The target is tetraacyldisaccharide 4'-kinase from Vibrio ishigakensis, an enzyme of lipid A biosynthesis. The binder is a nanobody.

Target sequence, possibly a single domain of the enzyme: MAINLVTGEKKPVTELGTLAAIAAIGHPPRFFNTLEQMHAEVLVTKGFTDHKALSADDIKPLMKETQSLIMTEKDAVKCRDFAEDNWWYLPVSANISQENTKTVLDKINEVLKEYGS

Starting nanobody: DVQLVESGGGLVHPGGSLRLSCAASGRTSSTQAMGWFRQAPGKDREFVAAINFWLRRTYYADSVQGRFTISRDNDKNSVYLQMNSLKPEDTAVYYCAANVGTWVRGSEKYYEYWGRGTQVTVSS

The two are predicted to dock like this:
């Protein structure tokens, strides 16, 4: 579930449409791996240095070709004061909750096979 | 800076295959994507294929989907373009390009480094 920087609304990444994804240069591939595993439609990627102050002028041009922007939770903290309606972030727990859901579903299915047959 | 060297171009009959190589050297650690573009005589340069290393995804122009495959060497910042079922319409100079800044799928505007190109000619 992605979280809107302005409203706090939660949506699946697949419902955000086409995405621009921003991340710090040299940052871990985990964010991009999570986007791929969630089947995000990423059209634009942009790296920036960790020490750079971000501004709306740095970010808005990236969205000429996309419907939404997505970033890490850490980067969202830096952008909150100038965020716009279609700006989203992934919470730290995004990839963990997807694995937990599958594990729970697998266990339920095993129980149903024992009692439902 | 990144230096790009293409190789593997040539003359081939329709239906044939070629494999293009692009070797990247220099400051390659920040390269997030590499791609192939082509320019036929009298036409604008057009996107062919790209690999985004951060997304671990490959992308293709519709005209080459299913016939061309872009891939990466594990040990080098080198990419390959395997071109199968070649058509006369594929005749062009093929350019390798690398991206270190903003990457936009299919847009040559966002590739900062370019090779000199290698000629591919598909003719009877």
């Amino acid at each position: 579930m992605a979280i809107n920087l302005v409203t706090g609304e939660k949506k699946p990444v697949t419902e955000l449409g086409t995405l621009a994804a921003i991340a710090a240069i040299g940052h871990p591939p985990r964010f991009f791996n999570t986007l791929e595993q969630m089947h995000a439609e990423v059209l634009v990627t942009k790296g920036f240095t960790d020490h750079k102050a971000l501004s709306a002028d740095d970010i808005k041009p990236l969205m000429k070709e996309t419907q939404s922007l997505i970033m890490t939770e850490k980067d969202a903290v830096k952008c909150r004061d100038f965020a716009e309606d279609n700006w989203w972030y992934l919470p730290v727990s995004a990839n963990i909750s997807q694995e937990n859901t599958k594990t729970v579903l697998d266990k339920i299915n095993e129980v149903l096979k024992e009692y439902g047959s | 800076d990144v230096q790009l060297v293409e190789s593997g171009g040539g003359l081939v009959h329709p239906g044939g295959s070629l494999r293009l190589s692009c070797a990247a050297s220099g400051r390659t650690s920040s390269t997030q994507a590499m791609g192939w573009f082509r320019q036929a005589p009298g036409k604008d340069r057009e996107f062919v294929a790209a690999i985004n290393f951060w997304l671990r995804r490959t992308y293709y122009a519709d005209s080459v989907q299913g016939r061309f495959t872009i891939s990466r060497d594990n040990d080098k910042n080198s990419v390959y373009l395997q071109m199968n079922s070649l058509k006369p319409e594929d005749t062009a100079v093929y350019y390798c390009a690398a991206n270190v800044g903003t990457w936009v799928r299919g847009s040559e505007k966002y590739y900062e480094y370019w090779g000199r190109g290698t000629q591919v000619t598909v003719s009877s």

Both chains are numbered sequentially, not by an antibody scheme. All structures and outcomes here are computed, and none has been tested by experiment.

The site centers on the target strand from V44 to G47, the loop residues V42 and L43 before it, and a helix bearing F32, N33 and E36. In the binder's CDR3, W103 and R105 form backbone hydrogen bonds with target T45 and L43, while CDR2 reaches across strand and helix. Each variant is built on the best design so far, called the reference, and compared with it.

## Variant 1: L55Y

Binder L55, in CDR2, rests against target F32, V42 and T45. Swapping it for tyrosine is predicted to destabilize the complex. No reliable binding geometry emerges, so the cause is uncertain, though the larger, more polar ring may fit this mostly nonpolar patch poorly.

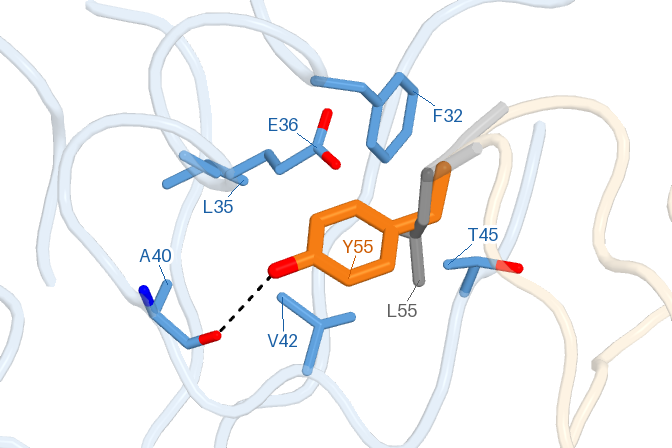
L55Y, with the old side chain in gray, the new one in orange and target residues, including F32, V42 and T45, in blue. Only one of the repeated predictions is pictured each time, with dashes for its possible hydrogen bonds; a bond that most other predictions lack is treated as absent in the text.

## Variant 2: S30G and N52E

Binder S30, in CDR1, grazes target I25, and N52, in CDR2, hydrogen-bonds to target T45. Glycine and glutamate in their places are strongly disfavored by the calculation, which cannot place the binder with confidence. A longer, charged side chain may spoil the bond to T45, but the glycine could also contribute.

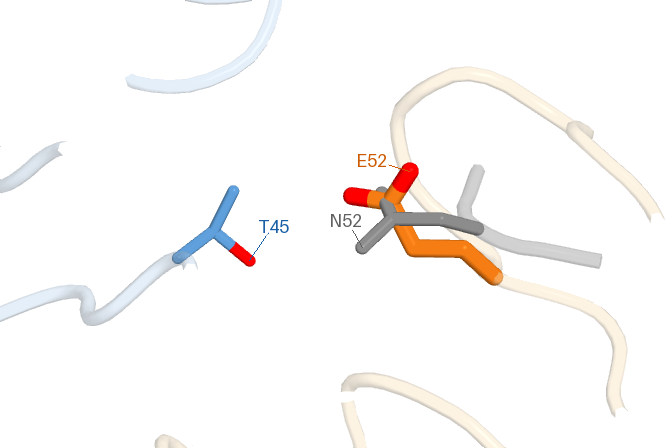
N52E beside target T45.

## Variant 3: G101E

Binder G101, in CDR3, makes only glancing contact with target T45, K46 and G47. Glutamate here is predicted to improve binding, and this variant becomes the reference.

E101 forms a salt bridge with target K46 and a backbone hydrogen bond with G47. Elsewhere, binder R56 gains packing against target N33, and binder T102 loses its packing against target L62. Either the charge pair or the extended backbone pairing along the strand could account for the gain.

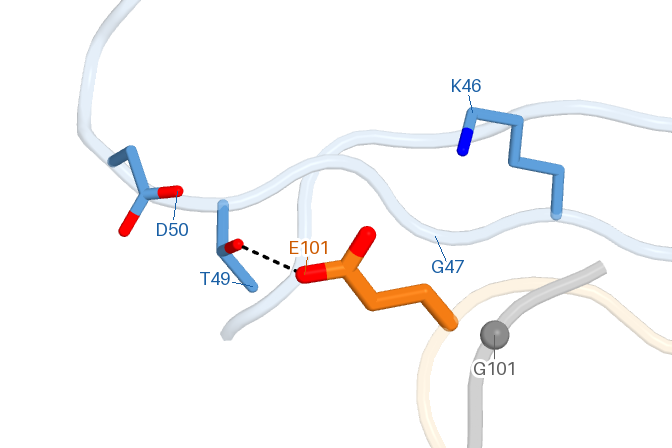
G101E with target K46, G47, T49 and D50.

## Variant 4: W54F and R56E

In CDR2, W54 lies against target P28, F32 and G47, and R56 against target N33. The two swaps together are computed to be highly unfavorable. F54 keeps F32 and G47 but loses P28, and E56 only brushes P29 and N33, although binder T102 regains target L62. The smaller ring probably covers less surface, and an acid may be unwelcome near the helix carrying target E36. Their effects cannot be separated.

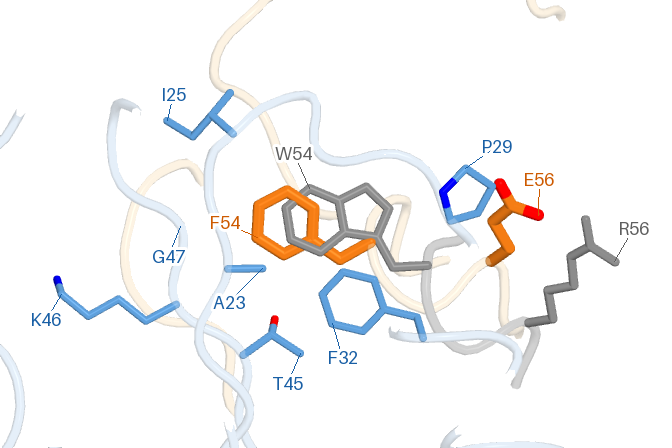
W54F and R56E with target residues including P29, F32 and G47.

## Variant 5: E108A

Binder E108, in CDR3, has no lasting contact with the target. Trimming it to alanine is computed to be neutral, and the reference keeps E108. The alanine makes no steady contact either, consistent with a position outside the interface. Binder E101 picks up a salt bridge to target K52, with no evident benefit.

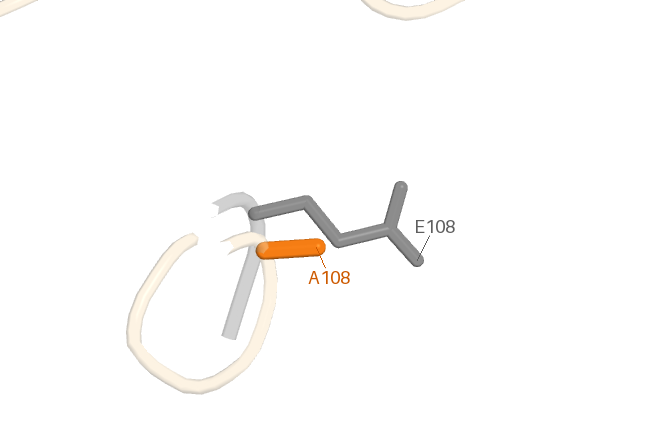
E108A, with no target residue near enough to show.

## Variant 6: E101P and T102N

Binder E101 pairs with target K46 and the backbone of G47, while its neighbor T102 hydrogen-bonds to K46. Proline and asparagine here are predicted to impair binding severely. The modelled arrangement is too uncertain to yield contacts. Both swaps alter partners of K46, and proline may also constrain the loop where it meets the strand.

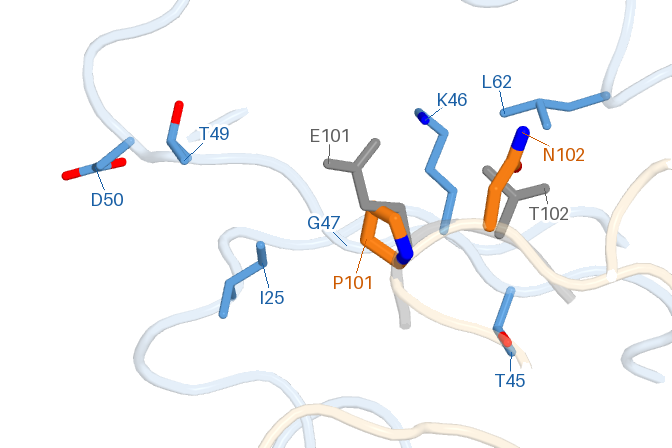
E101P and T102N with target residues including K46, G47 and L62.

## Variant 7: L55I and T102F

Binder L55 touches target F32, V42 and T45, and binder T102 bonds to target K46. Swapping in isoleucine and phenylalanine is predicted to destabilize the complex greatly, and no dependable pose results. Isoleucine branches closer to the backbone than leucine, while phenylalanine replaces a small hydroxyl-bearing group with a bulky ring. Either could upset the fit.

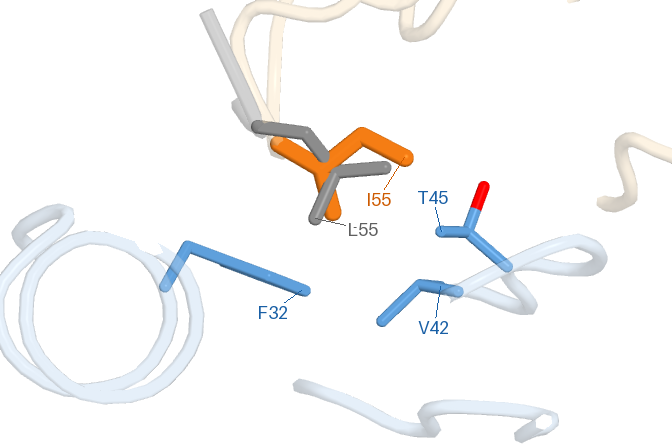
L55I with target F32, V42 and T45.

## Variant 8: T58P and V100A

Neither T58 in CDR2 nor V100 in CDR3 touches the target consistently. Proline and alanine at these positions are favored by the calculation, and both join E101 in the new reference.

The new residues make no steady contact themselves, but others shift. Binder Q32 now packs against target T45, and binder W54 against target A23 and K46, while binder R56 loses its packing against target N33. Proline may stiffen the end of CDR2, or alanine may let the loops settle closer. The effect appears indirect and cannot be assigned to either swap.

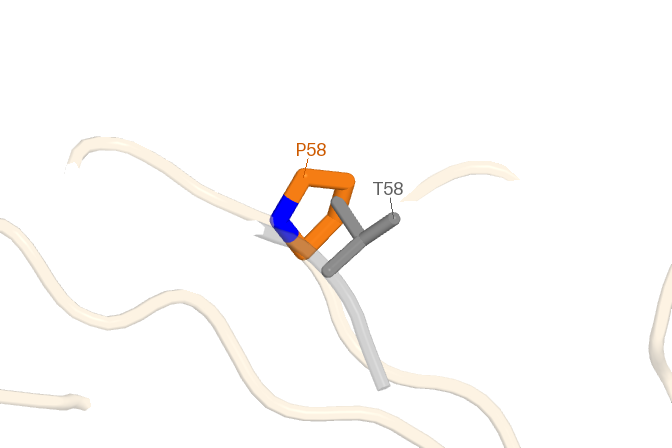
T58P, with no target residue close enough to draw.

## Variant 9: E101G

Binder E101, with its salt bridge to target K46 and backbone bond to G47, returns to glycine. Predicted binding is essentially unchanged, and the reference retains glutamate. G101 keeps the backbone bond, while the salt bridge disappears, as does the packing of binder Q32 against target T45. The charge pair thus seems dispensable once P58 and A100 are present, perhaps because the backbone pairing now holds without it.

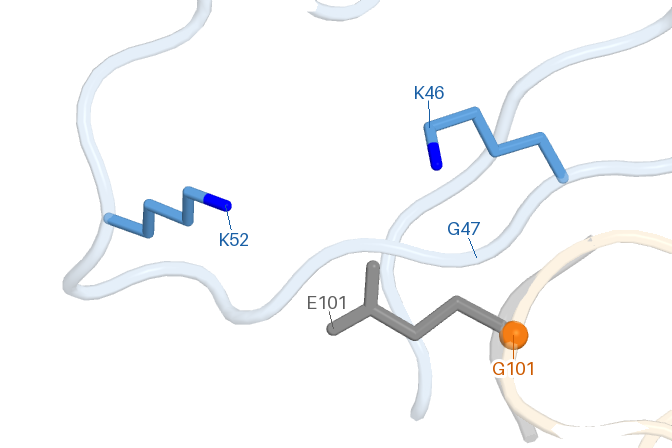
E101G with target K46, G47 and K52.

## Variant 10: L55F and V104I

In the reference, binder L55 contacts target F32, E36, V42 and T45, and V104 in CDR3 contacts target V44 and E65. Enlarging both is computed to be very unfavorable. F55 gains target L35 and loses E36, I104 keeps the same partners, and binder Q32 no longer packs against T45. These modest changes do not explain so large a penalty, though extra bulk at either position may strain a close fit.

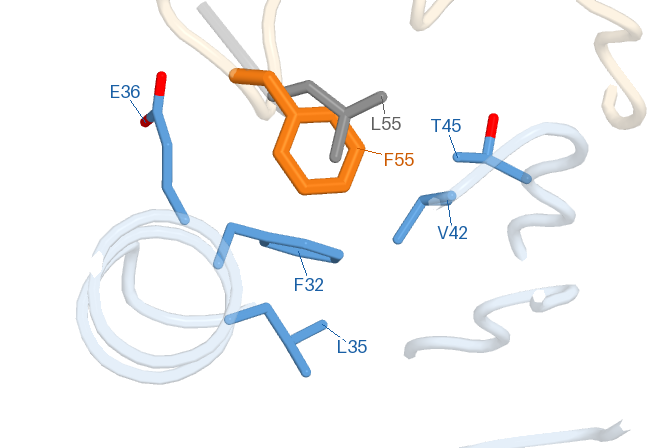
L55F with target F32, L35, E36, V42 and T45.

## Variant 11: S29F and E101P

Binder S29, in CDR1, skims target I25, while E101 engages target K46 and G47. The combination of phenylalanine and proline is heavily disfavored by the calculation. The binder has no well-defined placement, as in variant 6. The shared proline is a plausible cause, though it again comes with a second swap.

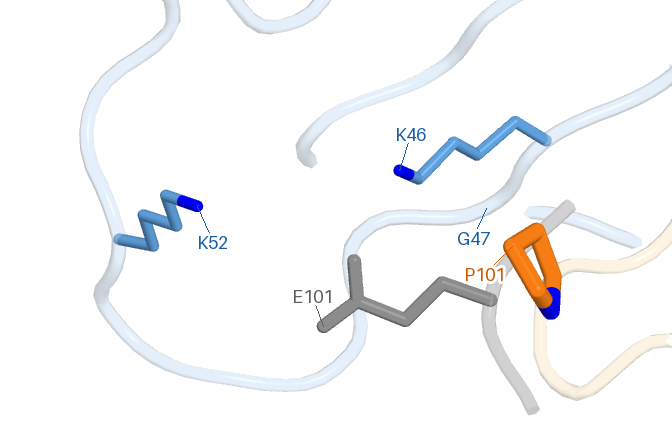
E101P with target K46, G47 and K52.

## Variant 12: W54F and E101P

Binder W54 spreads over target A23, H27, F32, K46 and G47, the last two also being partners of E101. Swapping both residues is predicted to impair binding sharply. F54 retains only F32, and binder Q32 loses its packing against target T45.

P101 gives up the salt bridge but keeps the backbone bond to G47, presumably through its carbonyl, since proline has no amide hydrogen. Reduced aromatic coverage or a strained loop is therefore a likelier cause than broken backbone pairing.

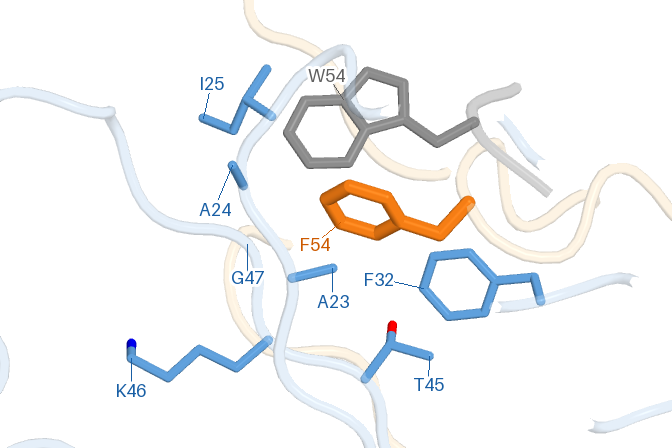
W54F, with the old binder laid onto the new pose, near target residues including A23, F32, K46 and G47.

## Variant 13: L55M and R56G

Binder L55 sits on the patch around target F32 and V42, and binder R56 hydrogen-bonds to target N33. Methionine and glycine here are predicted to destabilize the complex markedly. No trustworthy contacts can be read from the model. Glycine removes the side chain that reaches toward N33, and both swaps add flexibility, which may loosen CDR2.

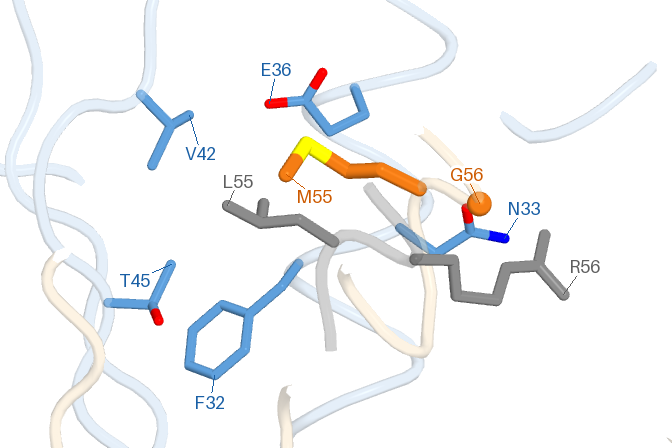
L55M and R56G with target F32, N33, E36, V42 and T45.

## Variant 14: S29N and N52I

Binder S29 lightly touches target I25, and binder N52 bonds to target T45. Swapping them for asparagine and isoleucine is computed to be strongly unfavorable, and the pose is left uncertain. The isoleucine side chain cannot hydrogen-bond. Together with variant 2, this suggests a need for a short polar residue at 52, although neither variant isolates that position.

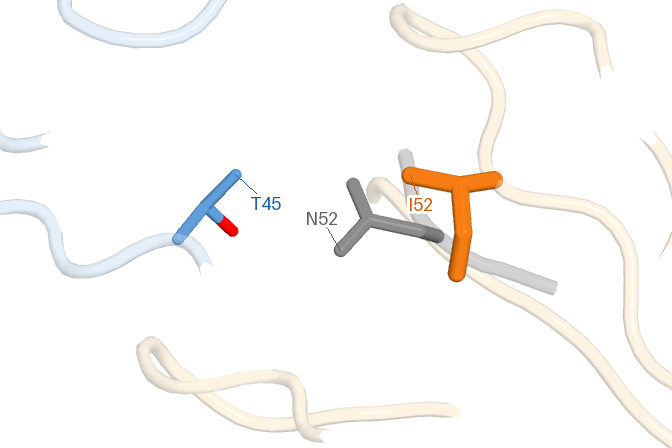
N52I beside target T45.

## Variant 15: S29F and L55Y

Binder S29 lies at the fringe of target I25, and L55 meets target F32, E36, V42 and T45. Aromatic residues at both positions are disfavored by the calculation. F29 now packs against I25. Y55 contacts F32, L35, E36 and V42 and hydrogen-bonds to the backbone of target A40, but loses T45. Tyrosine alone is also unfavorable in variant 1, so its new contacts may not make up for leucine's fit against the strand.

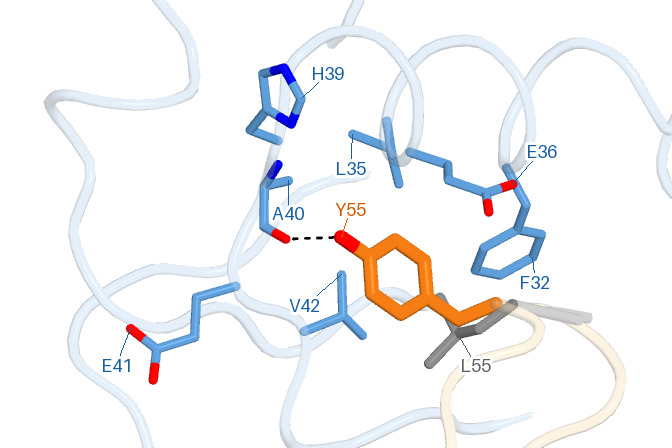
L55Y with target residues including F32, L35, E36, A40 and V42.

## What the target asks of a binder

The best design is variant 8, which carries T58P, V100A and G101E. It is predicted to bind far better than the starting nanobody, with moderate confidence in the modelled interface.

Its sequence: DVQLVESGGGLVHPGGSLRLSCAASGRTSSTQAMGWFRQAPGKDREFVAAINFWLRRPYYADSVQGRFTISRDNDKNSVYLQMNSLKPEDTAVYYCAANAETWVRGSEKYYEYWGRGTQVTVSS

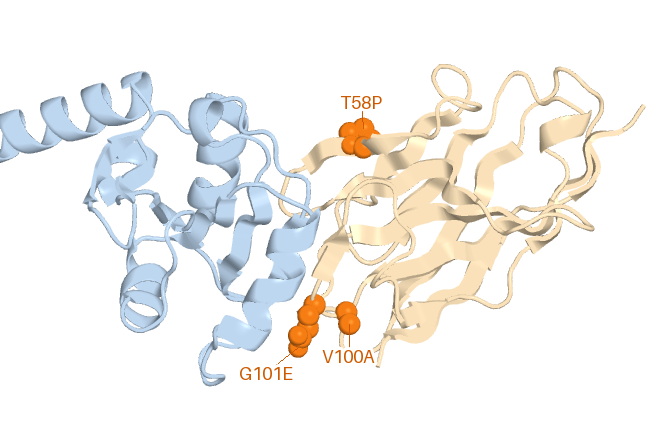
The whole final complex, with the target in pale blue, the binder in pale orange and side chains that differ from the start as orange spheres.

The predictions favor a CDR3 that pairs with the target backbone, joining binder residues 101, 103 and 105 to target G47, T45 and L43. Alongside, binder T102 offers a small polar group to target K46, and V104 a compact nonpolar one to target V44. Glutamate at 101 helps in the starting background, but glycine does about as well once P58 and A100 are present. That pair appears to help from outside the contact surface.

In CDR2, the favored arrangement has a broad aromatic ring, W54, and a leucine, L55, around target F32, with R56 and R57 reaching N33 and E36 on the target helix. The amides of binder Q32 and N52 supply hydrogen bonds to target T45.

The calculations argue most directly against tyrosine at binder position 55. Other replacements there, a smaller ring at 54, proline at 101, and loss of N52, R56 or T102 also look best avoided, although each is seen only alongside a second swap.